Student: The target is phosphopantetheine adenylyltransferase: MRRVVCPGSFDPVTNGHIDIIGRAARQNDEVIAAVLTNVSKRGLFTVDEKLEMLEESTKDFDNVRTAKFDGLLVDFCRENNVSAIVRSLRSVSDFDYELQIAQMNYQLSGVETLFMTANPQYSFLSSSLVREIAQYGGDVSSLVTPYVEERLRIKYRDRR

The starting design is an 81-residue minibinder: MKELIKEVKELIKETNKIIAKFPDNKLFKKFKEFNDFLEKLVKELEEAGIEEDDYDEEVLALLKSALKFQLRVAREKEANS

The predicted pose of the binder on its target:
Amino acid sequence: MRRVVCPGSFDPVTNGHIDIIGRAARQNDEVIAAVLTNVSKRGLFTVDEKLEMLEESTKDFDNVRTAKFDGLLVDFCRENNVSAIVRSLRSVSDFDYELQIAQMNYQLSGVETLFMTANPQYSFLSSSLVREIAQYGGDVSSLVTPYVEERLRIKYRDRR
Amino acid sequence: MKELIKEVKELIKETNKIIAKFPDNKLFKKFKEFNDFLEKLVKELEEAGIEEDDYDEEVLALLKSALKFQLRVAREKEANS
Repeated sequence: MRRVVCPGSFDPVTNGHIDIIGRAARQNDEVIAAVLTNVSKRGLFTVDEKLEMLEESTKDFDNVRTAKFDGLLVDFCRENNVSAIVRSLRSVSDFDYELQIAQMNYQLSGVETLFMTANPQYSFLSSSLVREIAQYGGDVSSLVTPYVEERLRIKYRDRR
Repeated sequence: MKELIKEVKELIKETNKIIAKFPDNKLFKKFKEFNDFLEKLVKELEEAGIEEDDYDEEVLALLKSALKFQLRVAREKEANS
């Protein structure tokens, strides 16, 4: 059984995230899409909202499940029998940081990091870009799922 | 400016205090090198305002996880010495 984790903030999940998760799901027996809960308190969505959107966005993959964690990533991997962490590689400038993290995780725990190149269609796409466009009433329909688009519309109307 | 950046700085400081007690430990020399890189990274993120994109927050969260593990290893060595 080969199980991998796709960690992220997912605030919100984007079509770029779904692309990577789906490609990981085709290469592995199981994928855990895991929400990092110890990121900034200034996030747009709560952890439960992120999990709901993530679950809805990945429901059509037979071998993807969602989780959250706020402890050590290596402990999460050990507890869930995860053999590798999957990360998206979008640009060369980000690789130095990702390489350092991957090497330290391997040194301390033996958990591998698998890098997957981002689809060029989504190489510019981030959750923060989506949030910025949605905040000003812009069209995000090509960047997120319809479910996530509706959640963004509701969130920004309620903040007004 | 984020609480995550403050926590990363505190973890680095605490780990460095312990590993300095074991100057010949080969693993802790690697921790020191990694922690020096992280201090540079954190400074760059603070200067950039740290709201550039979700990738930087995810990087910091992953680094925090690694730093907590480093601290656990350092504390175990200190306790067993």

How does it sit on the target?

Tutor: Every structure and outcome here is computed, with no assay behind it. The binder's second helix lays Phe31, Phe34, Phe37 and Leu41 along the target helix bearing Tyr97, Gln100, Met104 and Leu108. Its third helix adds nonpolar contacts and salt bridges, pairing binder Asp54, Glu58 and Arg72 with target Arg131, Arg87 and Asp75, respectively.

Student: Round one changes binder leucine 4 to glutamate and glutamate 58 to lysine. Leu4 grazes target Asn38 and Val39, while Glu58 meets target Gly8, Ser9 and Arg87. Is that harmful or helpful?

Tutor: Harmful, the prediction suggests, so the start remains the working design. No reliable pose emerges. Lysine may be repelled by target Arg87, but either edit could be responsible.

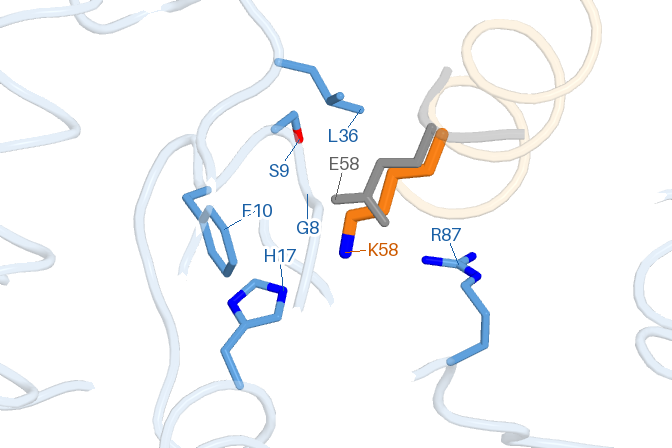
Glutamate 58 to lysine near target Ser9 and Arg87, with the old side chain gray, the new one orange and target residues blue. In every panel, a dashed line is a polar contact in that particular model; the text goes by what most predictions agree on, which may be fewer bonds.

Student: Round two changes phenylalanine 37, which rests on target Tyr97 and Gln100, to tyrosine. Does that weaken or strengthen binding?

Tutor: Neither; predicted binding is steady, and the edit is dropped. Tyrosine keeps only the Gln100 contact, though its similar ring seems an adequate substitute.

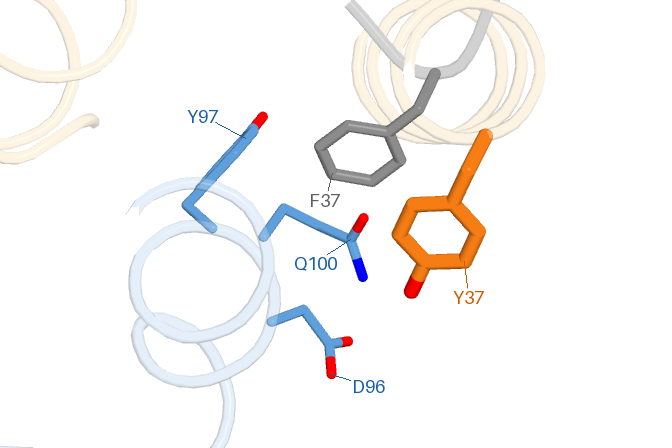
Phenylalanine 37 to tyrosine, beside target Tyr97 and Gln100.

Student: Round three changes lysine 64 to isoleucine and phenylalanine 69 to glycine. The lysine touches target Asn38, and the ring touches target Leu72, Val74 and Leu108. How would you characterise the outcome?

Tutor: Greatly improved predicted binding, making this the working design. Both new residues only skim the target, while binder Ala66 settles against target Met104. Removing the ring may relieve crowding, but neither edit can be credited alone.

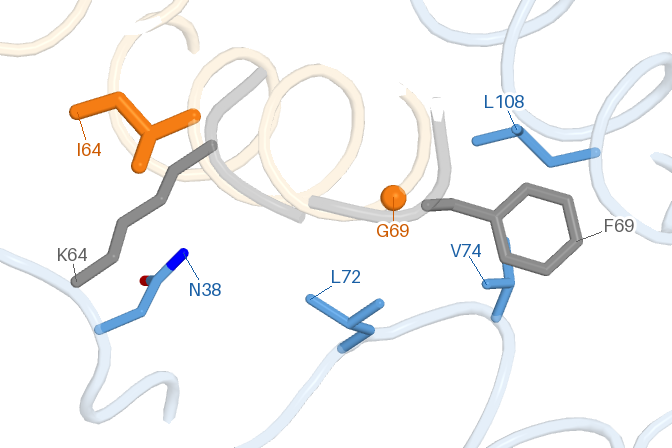
Lysine 64 to isoleucine and phenylalanine 69 to glycine, with target Asn38, Leu72, Val74 and Leu108.

Student: Round four changes leucine 63, which lies against target Ile101, to threonine. Would that compromise the binder's hold?

Tutor: Unlikely; the hold is predicted to tighten, and the edit is kept. Threonine hydrogen-bonds to target Tyr97, and binder Phe34 now reaches target Ile101. A smaller, polar side chain may let the helices fit together better.

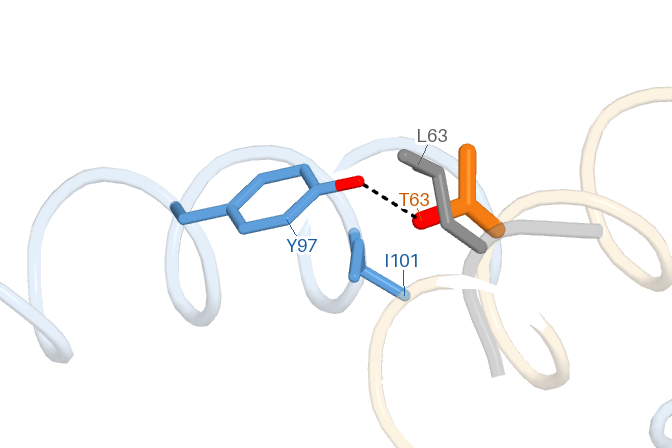
Leucine 63 to threonine, near target Tyr97 and Ile101.

Student: Round five changes isoleucine 64 to glutamine and lysine 68 to alanine. The isoleucine brushes target Asn38, and the lysine leans on target Leu72. Harmful or helpful?

Tutor: Neither, by the prediction, so both are dropped. Glutamine hydrogen-bonds to Asn38, but alanine hardly reaches Leu72, and binder Thr63 loses its hydrogen bond. Gains and losses may cancel.

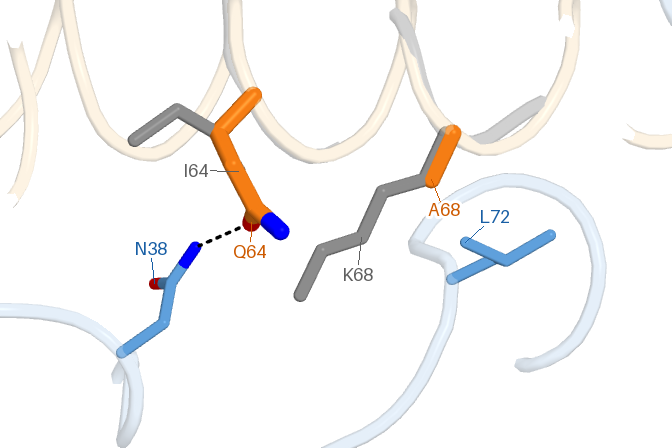
Isoleucine 64 to glutamine and lysine 68 to alanine, with target Asn38 and Leu72.

Student: Round six changes phenylalanine 31, which covers target Met104 and Leu108, to glycine. Does binding weaken or strengthen?

Tutor: It is computed to hold steady, and phenylalanine stays. Glycine scarcely meets Met104, but binder Ala66 picks up that contact and binder Glu44 hydrogen-bonds to target Tyr97, perhaps compensating.

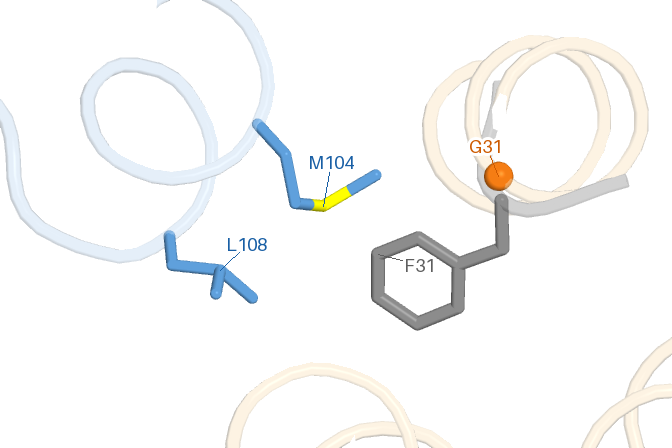
Phenylalanine 31 to glycine, beside target Met104 and Leu108.

Student: Round seven changes glutamate 57, lightly touching target Val39 and Ser40, to glutamine. Characterise the outcome.

Tutor: Essentially unchanged predicted binding, so the edit is left out. Glutamine hydrogen-bonds to the backbone of Ser40, but contacts lost around target Tyr97 may offset that.

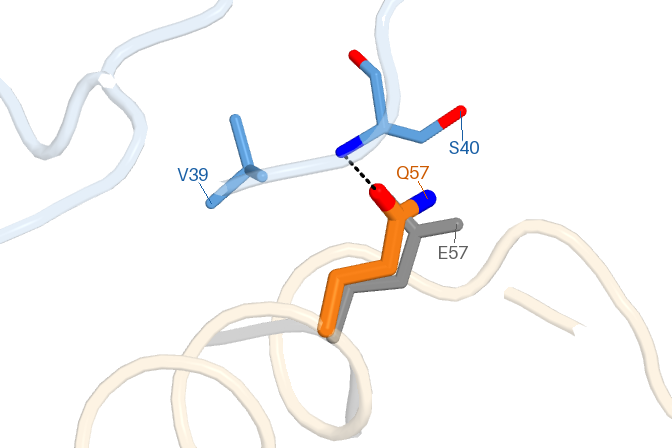
Glutamate 57 to glutamine, near target Val39 and Ser40.

Student: Round eight changes serine 65 to tyrosine and alanine 66 to leucine. The serine hydrogen-bonds to the backbone of target Leu73, and the alanine grazes target Met104, Asn105 and Leu108. Would these compromise the hold?

Tutor: Unlikely; the modelled hold stays about the same, and neither is adopted. Tyrosine hydrogen-bonds to target Asn38 and the backbone of target Phe69. Leucine nestles among target Ile101, Met104, Asn105 and Leu108. Binder Lys30 and Gln70 lose contacts, however, so the added bulk may simply redistribute the packing.

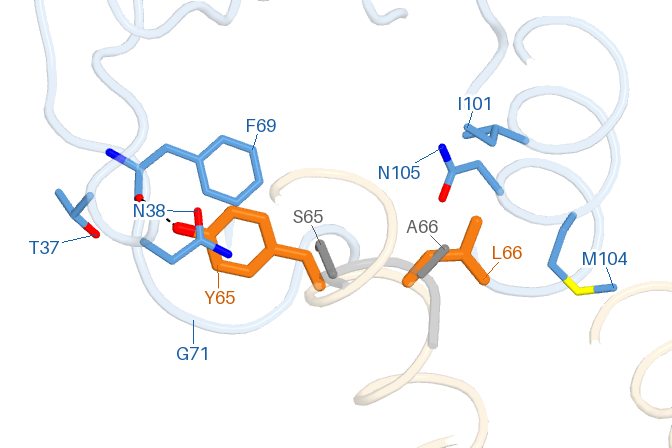
Serine 65 to tyrosine and alanine 66 to leucine, with target Asn38, Phe69, Ile101 and Met104.

Student: Round nine changes tyrosine 55 to aspartate. The tyrosine lies against target Arg90 and Asp94 and hydrogen-bonds to target Glu98. Is that harmful or helpful?

Tutor: Apparently neither in the prediction, so tyrosine remains. Aspartate forms a salt bridge with Arg90, plausibly an even trade for the ring's contacts.

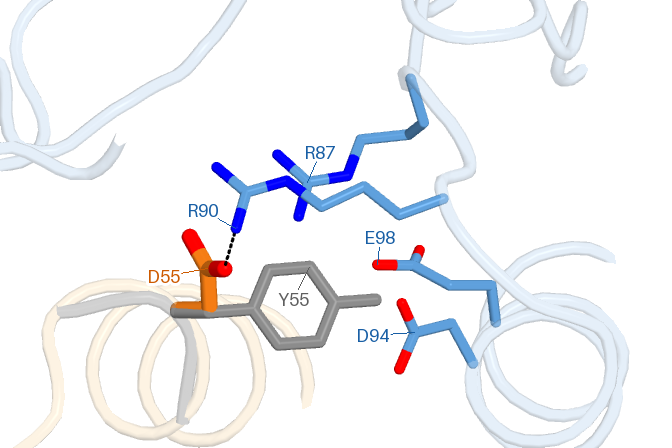
Tyrosine 55 to aspartate, among target Arg90, Asp94 and Glu98.

Student: Round ten changes aspartate 56, which has no consistent target contact, to phenylalanine. Does that weaken or strengthen binding?

Tutor: It strengthens predicted binding and joins the working design. The ring lies against target Tyr97, although binder Leu38, Val59 and Thr63 lose their contacts there. A broad aromatic surface probably suits that tyrosine better than a short, charged side chain does.

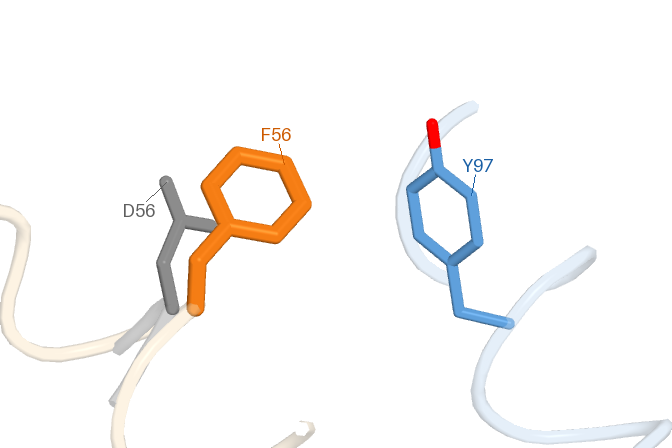
Aspartate 56 to phenylalanine, beside target Tyr97.

Student: Round eleven changes isoleucine 64, still just brushing target Asn38, to glutamine, this time alone. How would you characterise that?

Tutor: Improved predicted binding, and the edit is carried forward. Glutamine hydrogen-bonds to Asn38, an amide pairing that isoleucine cannot offer, and binder Thr63 gains contact with target Ile101. Losing binder Lys68 may have masked this benefit in round five, though that design also lacks Phe56.

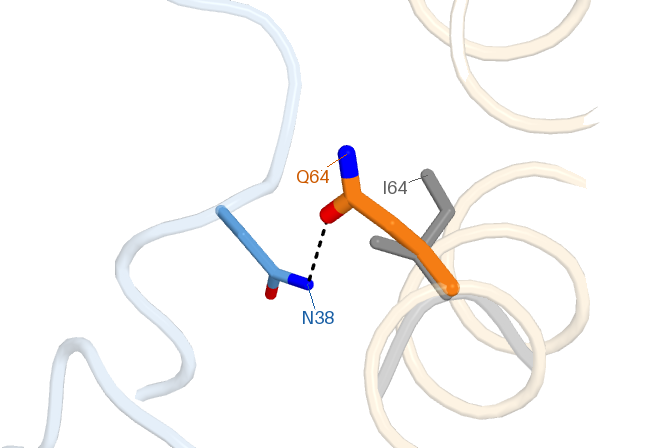
Isoleucine 64 to glutamine, beside target Asn38.

Student: Round twelve changes phenylalanine 37 to tyrosine and alanine 61 to valine. The ring touches target Tyr97 and Gln100, while the alanine sits against target Asn38 and hydrogen-bonds to it through its own backbone. Would these compromise the hold?

Tutor: Yes, the predicted hold weakens, and both are discarded. Tyrosine keeps the ring's partners, but valine trades Asn38 for target Leu36 and Val39. Since tyrosine alone is neutral in round two, the branched valine is the likelier cause, though the surrounding design differs.

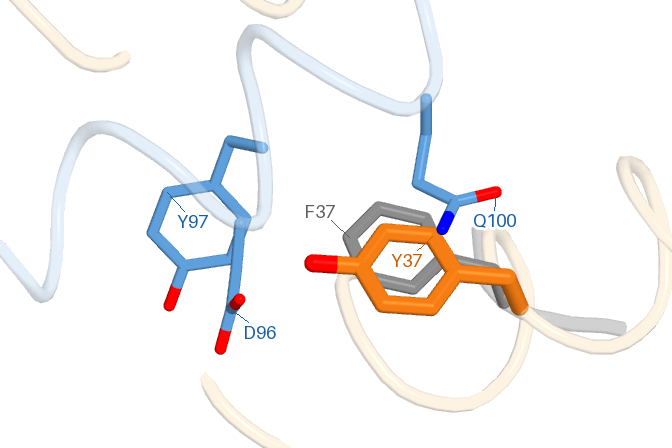
Phenylalanine 37 to tyrosine, near target Asp96, Tyr97 and Gln100.

Student: Round thirteen changes phenylalanine 56, resting on target Tyr97, to isoleucine. Harmful or helpful?

Tutor: Harmful, according to the prediction, so the ring stays. Isoleucine hardly reaches Tyr97, suggesting that this position needs reach or a flat face as well as nonpolar character.

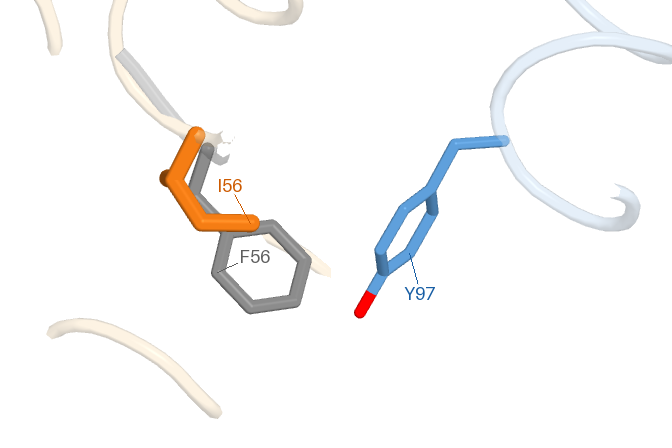
Phenylalanine 56 to isoleucine, beside target Tyr97.

Student: Round fourteen changes aspartate 54 to glutamate. The aspartate hydrogen-bonds to target Ser127 and Ser128 and forms a salt bridge with target Arg131. Does binding weaken or strengthen?

Tutor: Neither; computed binding is level, and aspartate stays. The longer acid loses the salt bridge but still bonds to both serines, so the site seems accommodating.

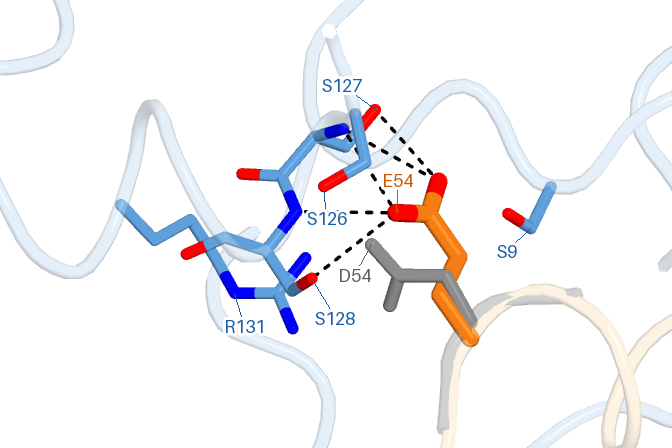
Aspartate 54 to glutamate, near target Ser127, Ser128 and Arg131.

Student: Round fifteen changes aspartate 54, with those same partners, to glycine. Characterise the outcome.

Tutor: Predicted binding is about unchanged, and the working design stands. Glycine retains only a faint touch on target Ser128. The contacts don't explain why losing so much costs so little.

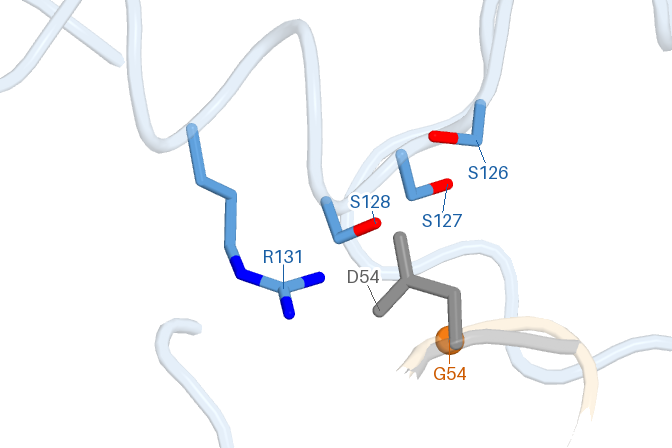
Aspartate 54 to glycine, near target Ser127, Ser128 and Arg131.

Student: Round sixteen changes lysine 77, which has no stable partner on the target, to arginine. Would that compromise the hold?

Tutor: Unlikely; the hold is expected to stay much the same, and lysine remains. Arginine finds no partner either, which probably explains the indifference.

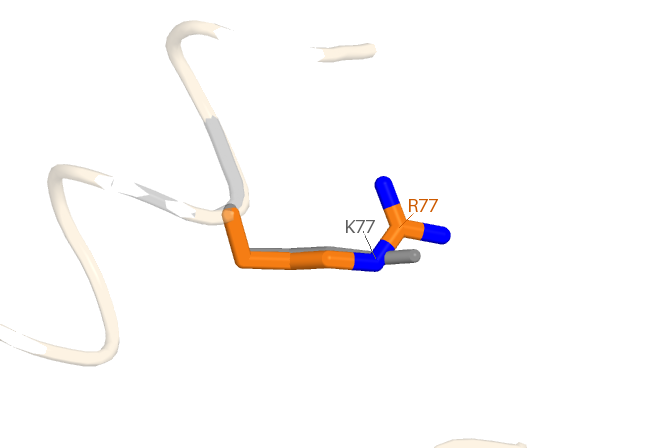
Lysine 77 to arginine, with no target residue near enough to draw.

Student: Round seventeen changes leucine 41 to phenylalanine and alanine 66 to valine. The leucine touches target Tyr97, and the alanine skims target Met104, Asn105 and Leu108. Is that harmful or helpful?

Tutor: Harmful, as predicted, so neither is kept. Phenylalanine still meets Tyr97 and valine presses on Met104, but binder Leu62 and Thr63 lose target Ile101, and binder Lys30 loses target Gln107. Either edit may shift the helices. Size alone at binder position 66 is a doubtful explanation, because round eight tolerates leucine there.

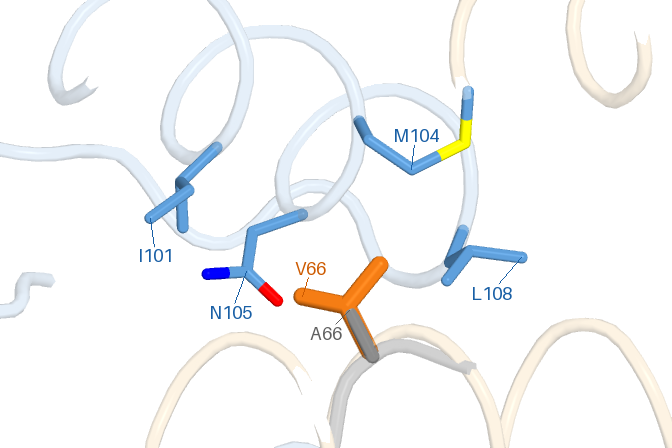
Alanine 66 to valine, among target Ile101, Met104, Asn105 and Leu108.

Student: Which design comes out best overall?

Tutor: The working design from round eleven: MKELIKEVKELIKETNKIIAKFPDNKLFKKFKEFNDFLEKLVKELEEAGIEEDDYFEEVLALTQSALKGQLRVAREKEANS

It carries aspartate 56 to phenylalanine, leucine 63 to threonine, lysine 64 to glutamine and phenylalanine 69 to glycine. Its predicted binding is far better than the start's, and its interface is modelled with confidence.

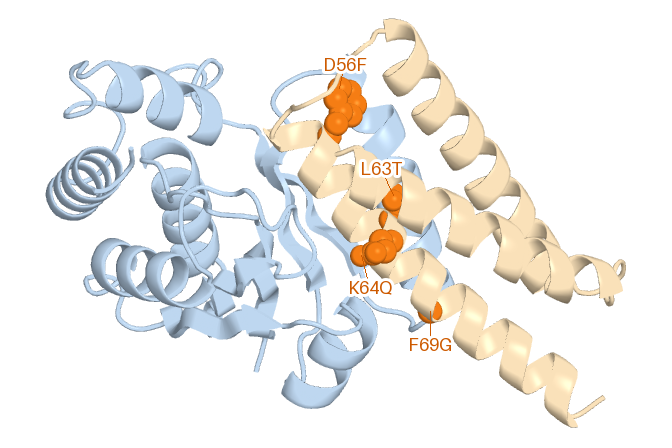
The final complex, with the target pale blue, the binder pale orange and side chains that differ from the start as orange spheres.

Student: What does this target want from a binder?

Tutor: The predictions favor an aromatic ring at binder position 56 against target Tyr97, a hydrogen-bonding amide at 64 for target Asn38, and threonine over leucine at 63 near target Ile101. They also favor glycine at binder position 69, although its large gain comes paired with another edit.

Around these, binder Phe34, Phe37, Leu41 and Leu62 supply nonpolar packing, and binder Glu58 pairs with target Ser9 and Arg87. Binder positions 31, 54 and 55 look well connected yet tolerate drastic edits, so contacts alone are a poor guide to importance.

The predictions argue against isoleucine at binder position 56. From paired edits only, they also discourage lysine at 58 with glutamate at 4, valine at 61 with tyrosine at 37, and phenylalanine at 41 with valine at 66.